Target, a phage-associated protein of the BcepMu gp16 family from bacteria (possibly just one domain of it): MIRTSEDVKNEFKRKGISISQWAVANGFQPNLVYDILAARRNPTRGQTHKIAVKLGLKRGEIVDDREIATAINA

Starting nanobody: QVQLQESGGGLVQAGGSLRLSCAASGTIYSIIYMGWYRQAPGKERELVAGIDDDGTTHYADSVKGRFTISRDNAKNTVYLQMNSLKPEDTAVYYCAVYGEDSRGSGRLYSYWGQGTQVTVSS

The two are predicted to dock like this:
């Protein structure tokens, strides 16, 4: 089930987790996480896609960068 | 309208120090995150250091132990103390500020400075 940016912000508050520290721990740039939560960036692919999926804002799969070449079945 | 005033950049010899400041003024939102980013020629903009509204900090590995971020919430100002500077630190440094509209909308707003040049000579 897709959640809202407010749902995500409330979870960070409920768990006492800094948004910026979460971003860094996952290898994401903090500005991209904030931009996605502010709806200033449409997360279509790459890091922004991974952020949005991991936060439950978007349905999708996360593919490790090392596996991109084999991720699409021909 | 929010304006960001960056200062403290310049030319310094390797091993030297600089202190960057970024003050936010104008229509005041509740500021939740302030950070410094840098971009060297031919490279992507990268995180240097950030600080949230509870004082929690984080740093890029390349600057840990040499740079210290701090903020003065009363002045809406973020500082970056840069010690033991290396030629690799040469870049344009950008201040970023993220705030929340306190008038009930809860919308997030972002502002970026124009950048300040830091040049470290060997």
């Amino acid at each position: 089930m897709i959640r809202t940016s407010e749902d995500v912000k409330n979870e960070f508050k409920r768990k006492g987790i800094s948004i910026s520290q979460w971003a860094v721990a996952n290898g994401f740039q903090p500005n991209l996480v904030y931009d996605i939560l502010a709806a200033r960036r449409n997360p279509t692919r790459g890091q922004t896609h991974k952020i949005a999926v991991k936060l439950g804002l978007k349905r999708g799969e996360i593919v490790d960068d090392r596996e991109i070449a084999t991720a699409i079945n021909a | 309208q929010v304006q960001l005033q960056e200062s403290g950049g310049g030319l310094v010899q390797a091993g030297g120090s600089l202190r960057l400041s970024c003050a936010a003024s104008g229509t005041i939102y509740s500021i939740i995150y302030m950070g410094w980013y840098r971009q060297a020629p031919g490279k992507e903009r990268e995180l240097v250091a950030g600080i949230d509204d509870d004082g929690t900090t984080h740093y890029a590995d390349s600057v840990k132990g040499r740079f210290t971020i701090s903020r003065d919430n009363a002045k809406n100002t973020v500082y970056l103390q840069m010690n033991s500077l290396k030629p690799e630190d040469t870049a344009v440094y950008y201040c970023a500020v993220y705030g929340e509209d306190s008038r009930g909308s809860g919308r997030l707003y972002s502002y970026w400075g124009q950048g300040t040049q830091v040049t470290v000579s060997s």

The site on the target is mostly helical. It takes in a charged and polar stretch from Ser5 to Lys13, a small patch around Ser20 and Gln21, and a run from Pro30 to Ala38, with Ser18 and Arg40 in loops. Residues are numbered straight along each chain, with no antibody scheme. All structures and binding effects here come from computation, and none has been measured. The starting nanobody, which the model cannot place reliably on the target, is the first running best.

The first mutant is T56I, in CDR2. Without a dependable starting pose, there are no contacts to assign to Thr56. With T56I in place, predicted binding rises sharply, and this becomes the running best. The nanobody now settles on the target, with Ile56 against the target's Gln21. Replacing threonine's hydroxyl with a larger nonpolar group plausibly helps cover the glutamine's methylenes, although that contact alone hardly explains so big an effect.

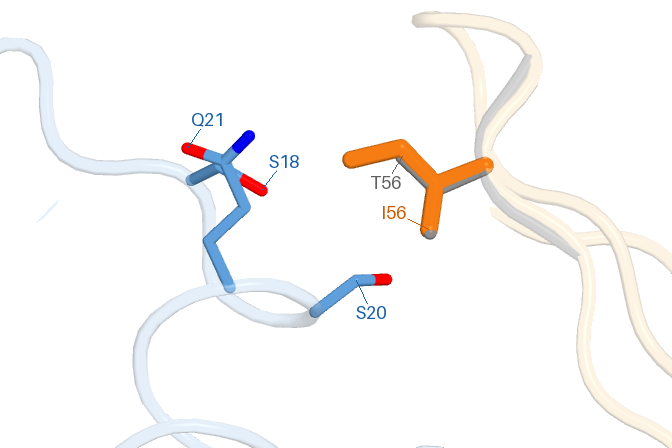
T56I near the target's Ser18, Ser20 and Gln21, with the old binder laid onto the new pose; in the close-ups the old side chain is gray, the new one orange and the target's residues blue. These views use one predicted model apiece and draw its polar contacts as dashes; the discussion ignores those that don't recur across predictions.

L108I/Y109F makes conservative changes in CDR3. Leu108 rests against the target's Lys9, Leu37 and Ala38, while Tyr109 only grazes Ala38. Set against the running best, this mutant is predicted to bind less well, and it is dropped. Ile108 keeps the same partners, and Phe109 makes no lasting contact. The branching of isoleucine may fit less comfortably, or the tyrosine hydroxyl may matter, but the contacts offer little explanation.

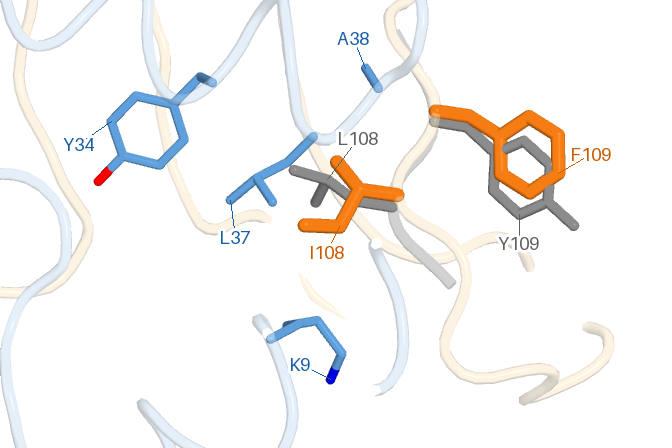
L108I/Y109F with the target's Lys9, Tyr34, Leu37 and Ala38.

Y98I/E100D is also in CDR3. Tyr98 lies against the target's Tyr34, Asp35 and Ala38 and hydrogen bonds to Asp35, and Glu100 forms salt bridges with the target's Lys9 and Lys13. Following these changes, the modelled complex is much less stable, so neither is kept. The pose shifts, Ile98 meets Asn31 and Tyr34 but not Asp35, and Asp100 has no persistent partner. The binder's Tyr33 and Leu47 also leave Asn31. Losing the hydrogen bond and the salt bridges probably costs the anchoring of CDR3, though the shares cannot be separated here.

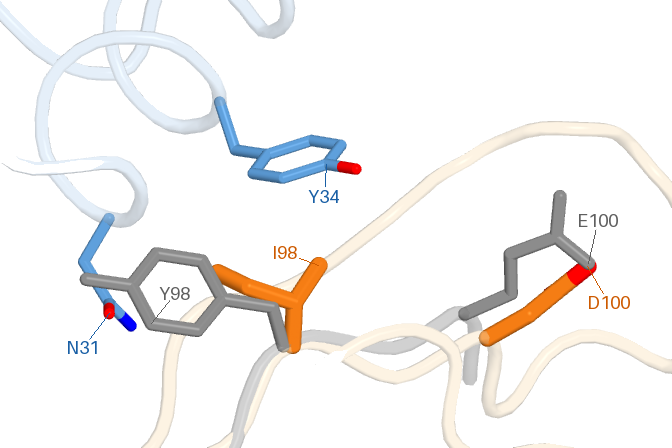
Y98I/E100D with the target's Asn31 and Tyr34, the old binder laid onto the new pose.

R103P replaces a CDR3 arginine that has no consistent contact with the target. Per the model, binding moves neither up nor down to any real extent, and the running best keeps Arg103. The proline stays off the target too. This part of the loop seems to tolerate both the lost charge and a stiffer backbone.

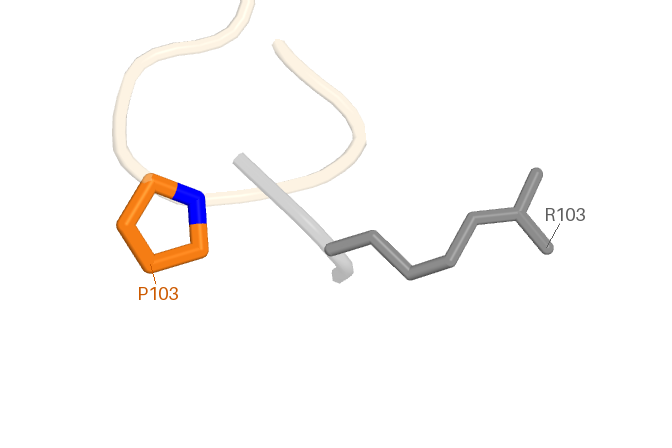
R103P, with the old binder laid onto the new pose and no target residue near enough to draw.

Y98R changes only the tyrosine that sits on the target's Tyr34 and Ala38 and bonds to Asp35. After Y98R, the binder is expected to show a large loss in affinity, and the change is discarded. The model no longer finds a reliable pose. Arginine could in principle pair with Asp35, but a flexible, charged chain is probably a poor substitute for the ring, especially with the target's Arg40 nearby.

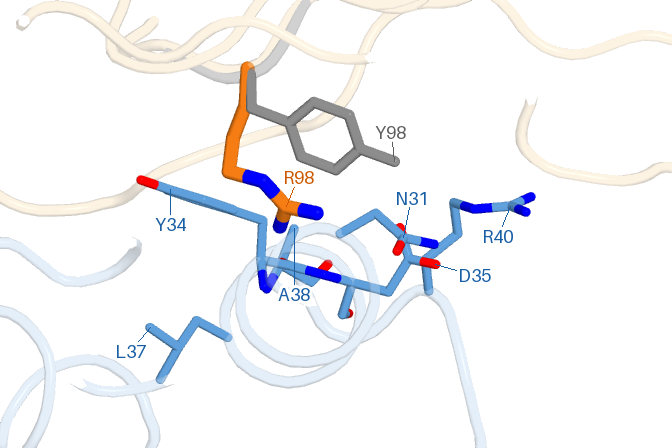
Y98R laid onto the earlier design's pose, with the target's Asn31, Tyr34, Asp35, Leu37, Ala38 and Arg40.

E100T puts a short, neutral side chain in place of the glutamate bridging the target's Lys9 and Lys13. The predicted change in binding is a large decrease, so Glu100 stays. Again the complex has no trustworthy pose. Since this is the only change, it shows that position 100 matters in its own right, most likely through the salt bridges, for which threonine has neither the charge nor the reach.

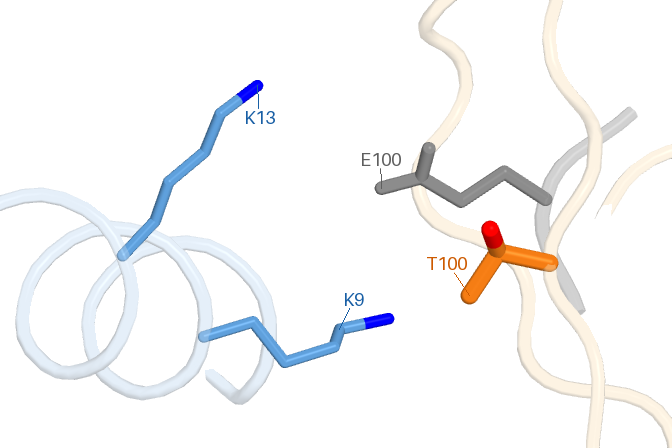
E100T with the target's Lys9 and Lys13.

I56Q swaps the isoleucine resting on the target's Gln21 for a polar residue. With I56Q in place, computed binding falls steeply, and Ile56 is retained. Gln56 still lies against Gln21, but the pose shifts: the binder's Tyr33 moves from Asn31 to Ser20 and Pro30, and Leu47 loses Asn31. Threonine and glutamine both do far worse than isoleucine, which suggests that this spot favors nonpolar bulk even though its target partner is polar.

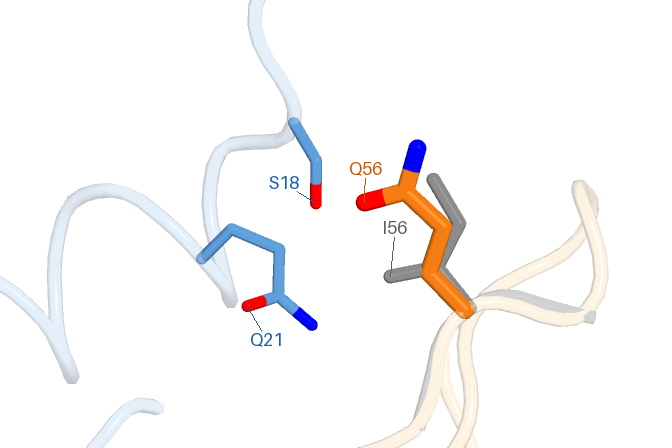
I56Q with the target's Ser18 and Gln21, the old binder laid onto the new pose.

Y98W offers a larger aromatic where Tyr98 covers the target's Tyr34, Asp35 and Ala38. Compared with the running best, its predicted binding is far inferior, and it is set aside. The model cannot dock it with any certainty, so being aromatic is apparently not enough. Isoleucine, arginine and tryptophan all lack tyrosine's particular shape, a flat ring with a hydroxyl at the tip, which probably lets it pack and reach Asp35 at once.

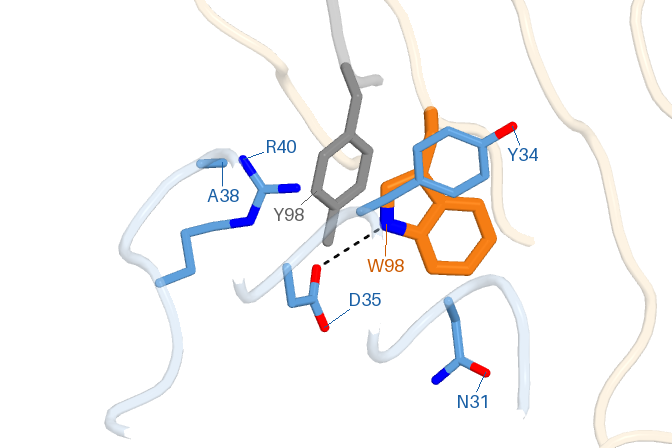
Y98W with the target's Asn31, Tyr34, Asp35, Ala38 and Arg40.

I32D/S110L combines changes in CDR1 and CDR3. Ile32 leans on the target's Tyr34, and Ser110 just brushes Ala38 and Arg40. Following this pair, the complex is predicted to be more stable, and both changes join the running best. Asp32 forms a salt bridge with Lys9, and Leu110 lies along Arg40, whose long side chain offers a packing surface despite its charge. The binder's Leu108 picks up Tyr34, Tyr98 lets go of Ala38, and the binder's Arg45 is no longer close to the like-charged Arg40. The new charge pair, the packing and the eased repulsion could all contribute.

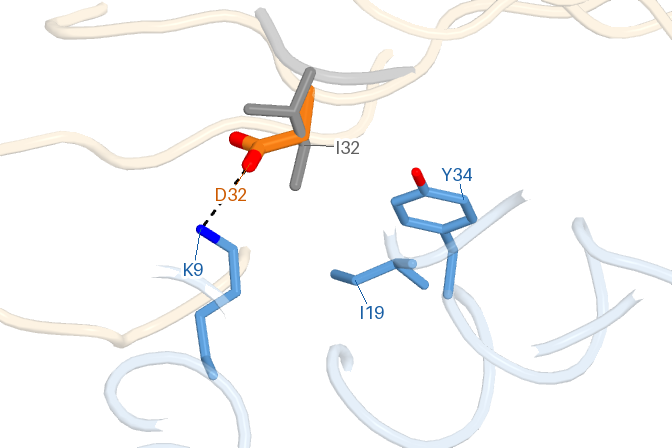
I32D with the target's Lys9, Ile19 and Tyr34.

G106L/Y109G adds a side chain at one CDR3 position and removes one at another. Gly106 skims the target's Ser5, Glu6, Lys9 and Asn10, and Tyr109 lightly touches Ala38. According to the model, binding moves downward, so the running best stands. Leu106 packs against Glu6 and Asn10, and Gly109 still grazes Ala38, but the binder's Glu100 loses its salt bridge to Lys13. Leucine may crowd that polar patch, or the glycine at 109 may loosen the loop.

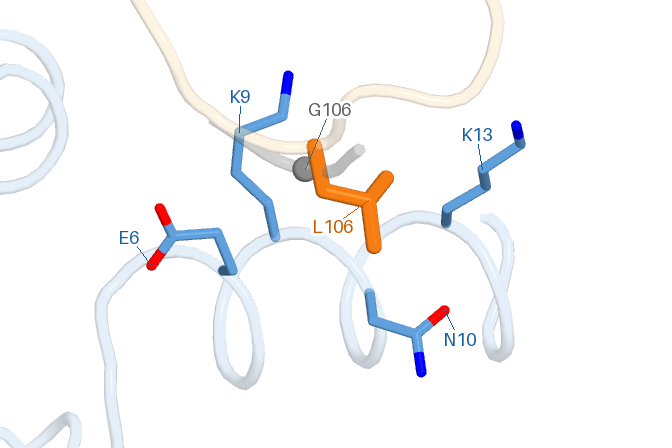
G106L with the target's Glu6, Lys9, Asn10 and Lys13.

Y33H alters a CDR1 tyrosine that sits against the target's Asn31 and Tyr34. After Y33H, the binder has lower predicted affinity than the running best, and Tyr33 stays. His33 hydrogen bonds to Asn31 and keeps the contact with Tyr34, while the binder's Tyr98 regains Ala38 but stops packing against Asp35. The new hydrogen bond seemingly does not make up for the smaller ring and the disturbance to Tyr98.

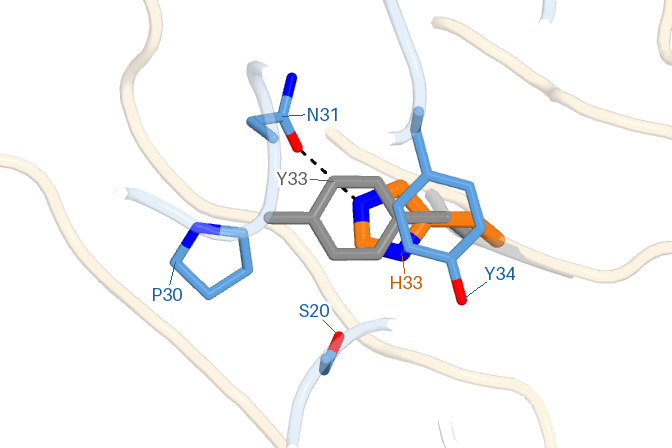
Y33H with the target's Ser20, Pro30, Asn31 and Tyr34.

E100Y/R107Y turns charged CDR3 residues into tyrosines. Glu100 pairs with the target's Lys9 and Lys13, and Arg107 both packs against and forms a salt bridge with Glu6. The computed effect on binding is a large decrease, and neither change is carried forward. Tyr100 merely rests on Lys9, and Tyr107 hardly reaches Glu6. A new hydrogen bond from the binder's Asp52 to Ser18 does not rescue it. Lost charge pairing is the likely cause, but position 100 is already known to be sensitive, so the role of Arg107 remains uncertain.

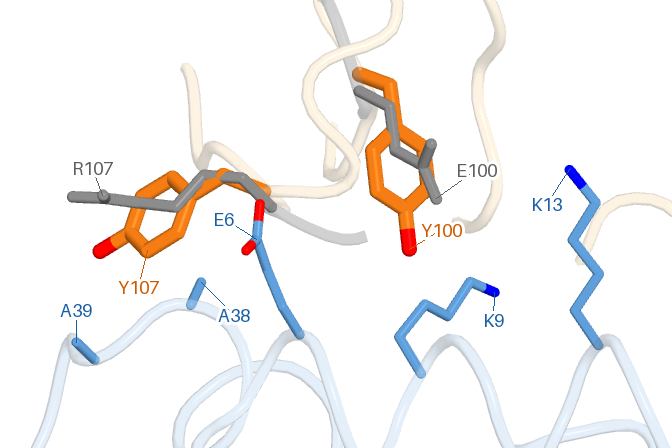
E100Y/R107Y with the target's Glu6, Lys9, Lys13, Ala38 and Ala39.

E100D/L110Q shortens the acid that bridges the target's Lys9 and Lys13 and replaces the leucine lying on Arg40. With these in place, predicted binding falls, and the mutant is dropped. Gln110 keeps the packing and adds hydrogen bonds to Asp35 and Arg40, but Asp100 only grazes Lys9, and the binder's Arg45 is back near Arg40. Aspartate has now missed the salt bridges in both mutants carrying it, so it is probably too short. The effect of glutamine alone is unknown.

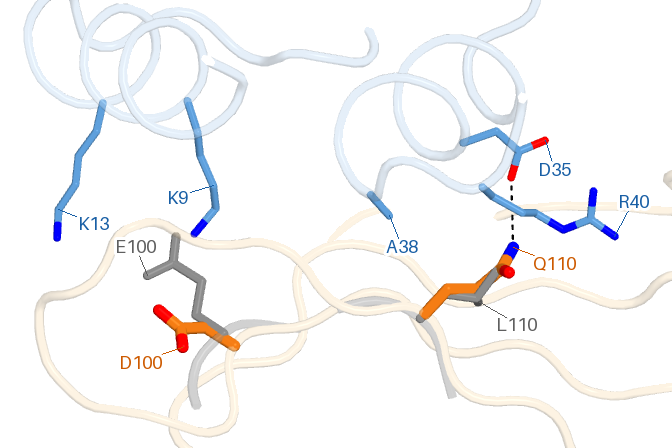
L110Q/E100D with the target's Lys9, Lys13, Asp35, Ala38 and Arg40.

D32V puts a hydrophobic residue in place of the aspartate paired with the target's Lys9. Set against the running best, its modelled binding is inferior, so Asp32 remains. Val32 packs against Tyr34, as the original isoleucine does, and the binder's Ile56 gains Ser20, but the salt bridge is gone. This suggests that the charge at 32 is worth more than hydrophobic packing, and that it contributes to the gain from I32D/S110L.

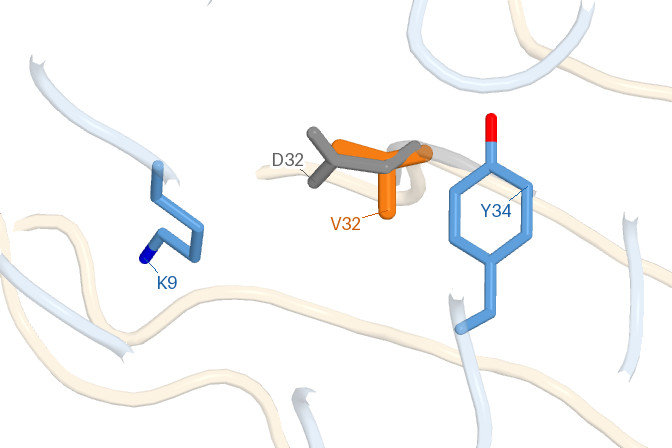
D32V with the target's Lys9 and Tyr34.

H58N/G106N brings asparagine into CDR2 and CDR3. His58 rests on the target's Pro30, and Gly106 makes only glancing contact with Ser5, Glu6, Lys9 and Asn10. Following these changes, the computed complex is more stable, and this becomes the running best. Asn58 keeps Pro30 and adds a hydrogen bond to Asn31. Asn106 nestles against Glu6, Lys9, Asn10 and Lys13, hydrogen bonding to Lys13. In CDR2, Asp52 now bonds to Ser18 and Ile56 reaches Ser20. Small amides appear to suit these polar surfaces, though neither change can be credited alone.

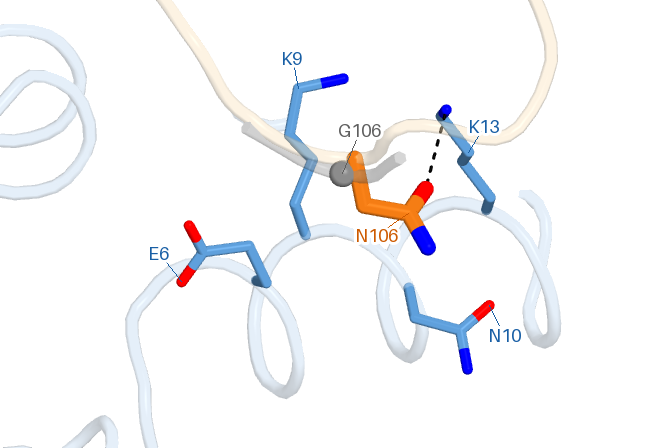
G106N with the target's Glu6, Lys9, Asn10 and Lys13.

N58M/N106D changes the same positions, where Asn58 touches the target's Pro30 and bonds to Asn31, and Asn106 sits among Glu6, Lys9, Asn10 and Lys13. Per the model, binding moves downward, so both asparagines stay. Met58 spreads over Gln29, Pro30 and Asn31 without the hydrogen bond, and the binder's Asp52 loses its bond to Ser18. Asp106 gains a salt bridge with Lys13 and a hydrogen bond to Asn10. The lost CDR2 bonds may outweigh those gains, or another acid may sit poorly near the target's Glu6.

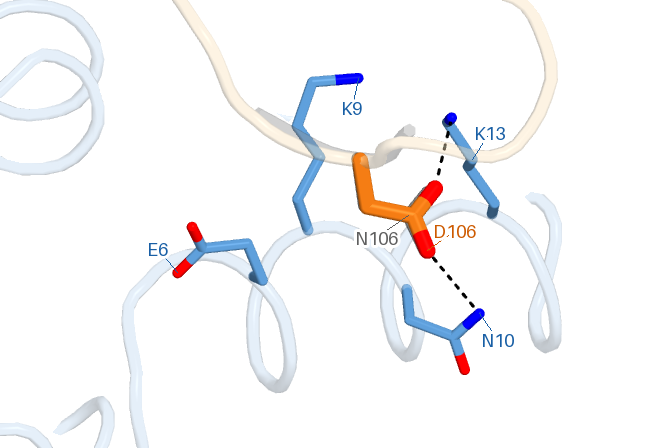
N106D with the target's Glu6, Lys9, Asn10 and Lys13.

The best design overall carries I32D/T56I/H58N/G106N/S110L. It has a confidently modelled interface and is predicted to bind far better than the start.

Final nanobody: QVQLQESGGGLVQAGGSLRLSCAASGTIYSIDYMGWYRQAPGKERELVAGIDDDGITNYADSVKGRFTISRDNAKNTVYLQMNSLKPEDTAVYYCAVYGEDSRGSNRLYLYWGQGTQVTVSS

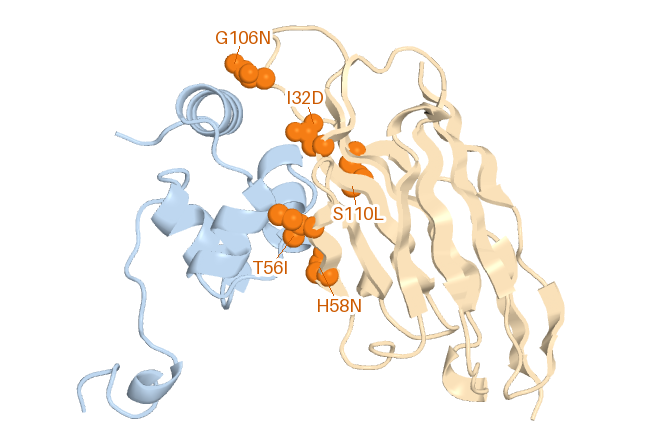
The whole final complex, with the target pale blue, the binder pale orange and the side chains that differ from the start as orange spheres.

The predictions favor a binder built around Tyr98, Glu100 and Ile56, where single changes have the largest effects. Position 98 wants tyrosine, lying on the target's Tyr34 and bonding to Asp35. Position 100 wants an acid long enough to reach Lys9 and Lys13, and position 56 a nonpolar side chain against Ser20 and Gln21. Single changes also support an acid at 32, facing Lys9, and tyrosine at 33, against Asn31 and Tyr34.

The evidence is softer for the binder positions changed only in pairs. There the model favors small, neutral amides at 58 and 106, leucine at 108 against the target's Tyr34, Leu37 and Ala38, and leucine at 110 on Arg40. The binder's Leu47, Asp52, Arg107 and Trp112 complete the interface, meeting Asn31, the serines at 18 and 20, Glu6 and Arg40 respectively, while position 103 tolerates proline.

On these predictions, avoid replacing Tyr98, shortening or neutralizing Glu100, and putting a polar residue at 56. Be wary, too, of judging a change by its new contacts alone, since several mutants gain a hydrogen bond or salt bridge and are still predicted to bind less well.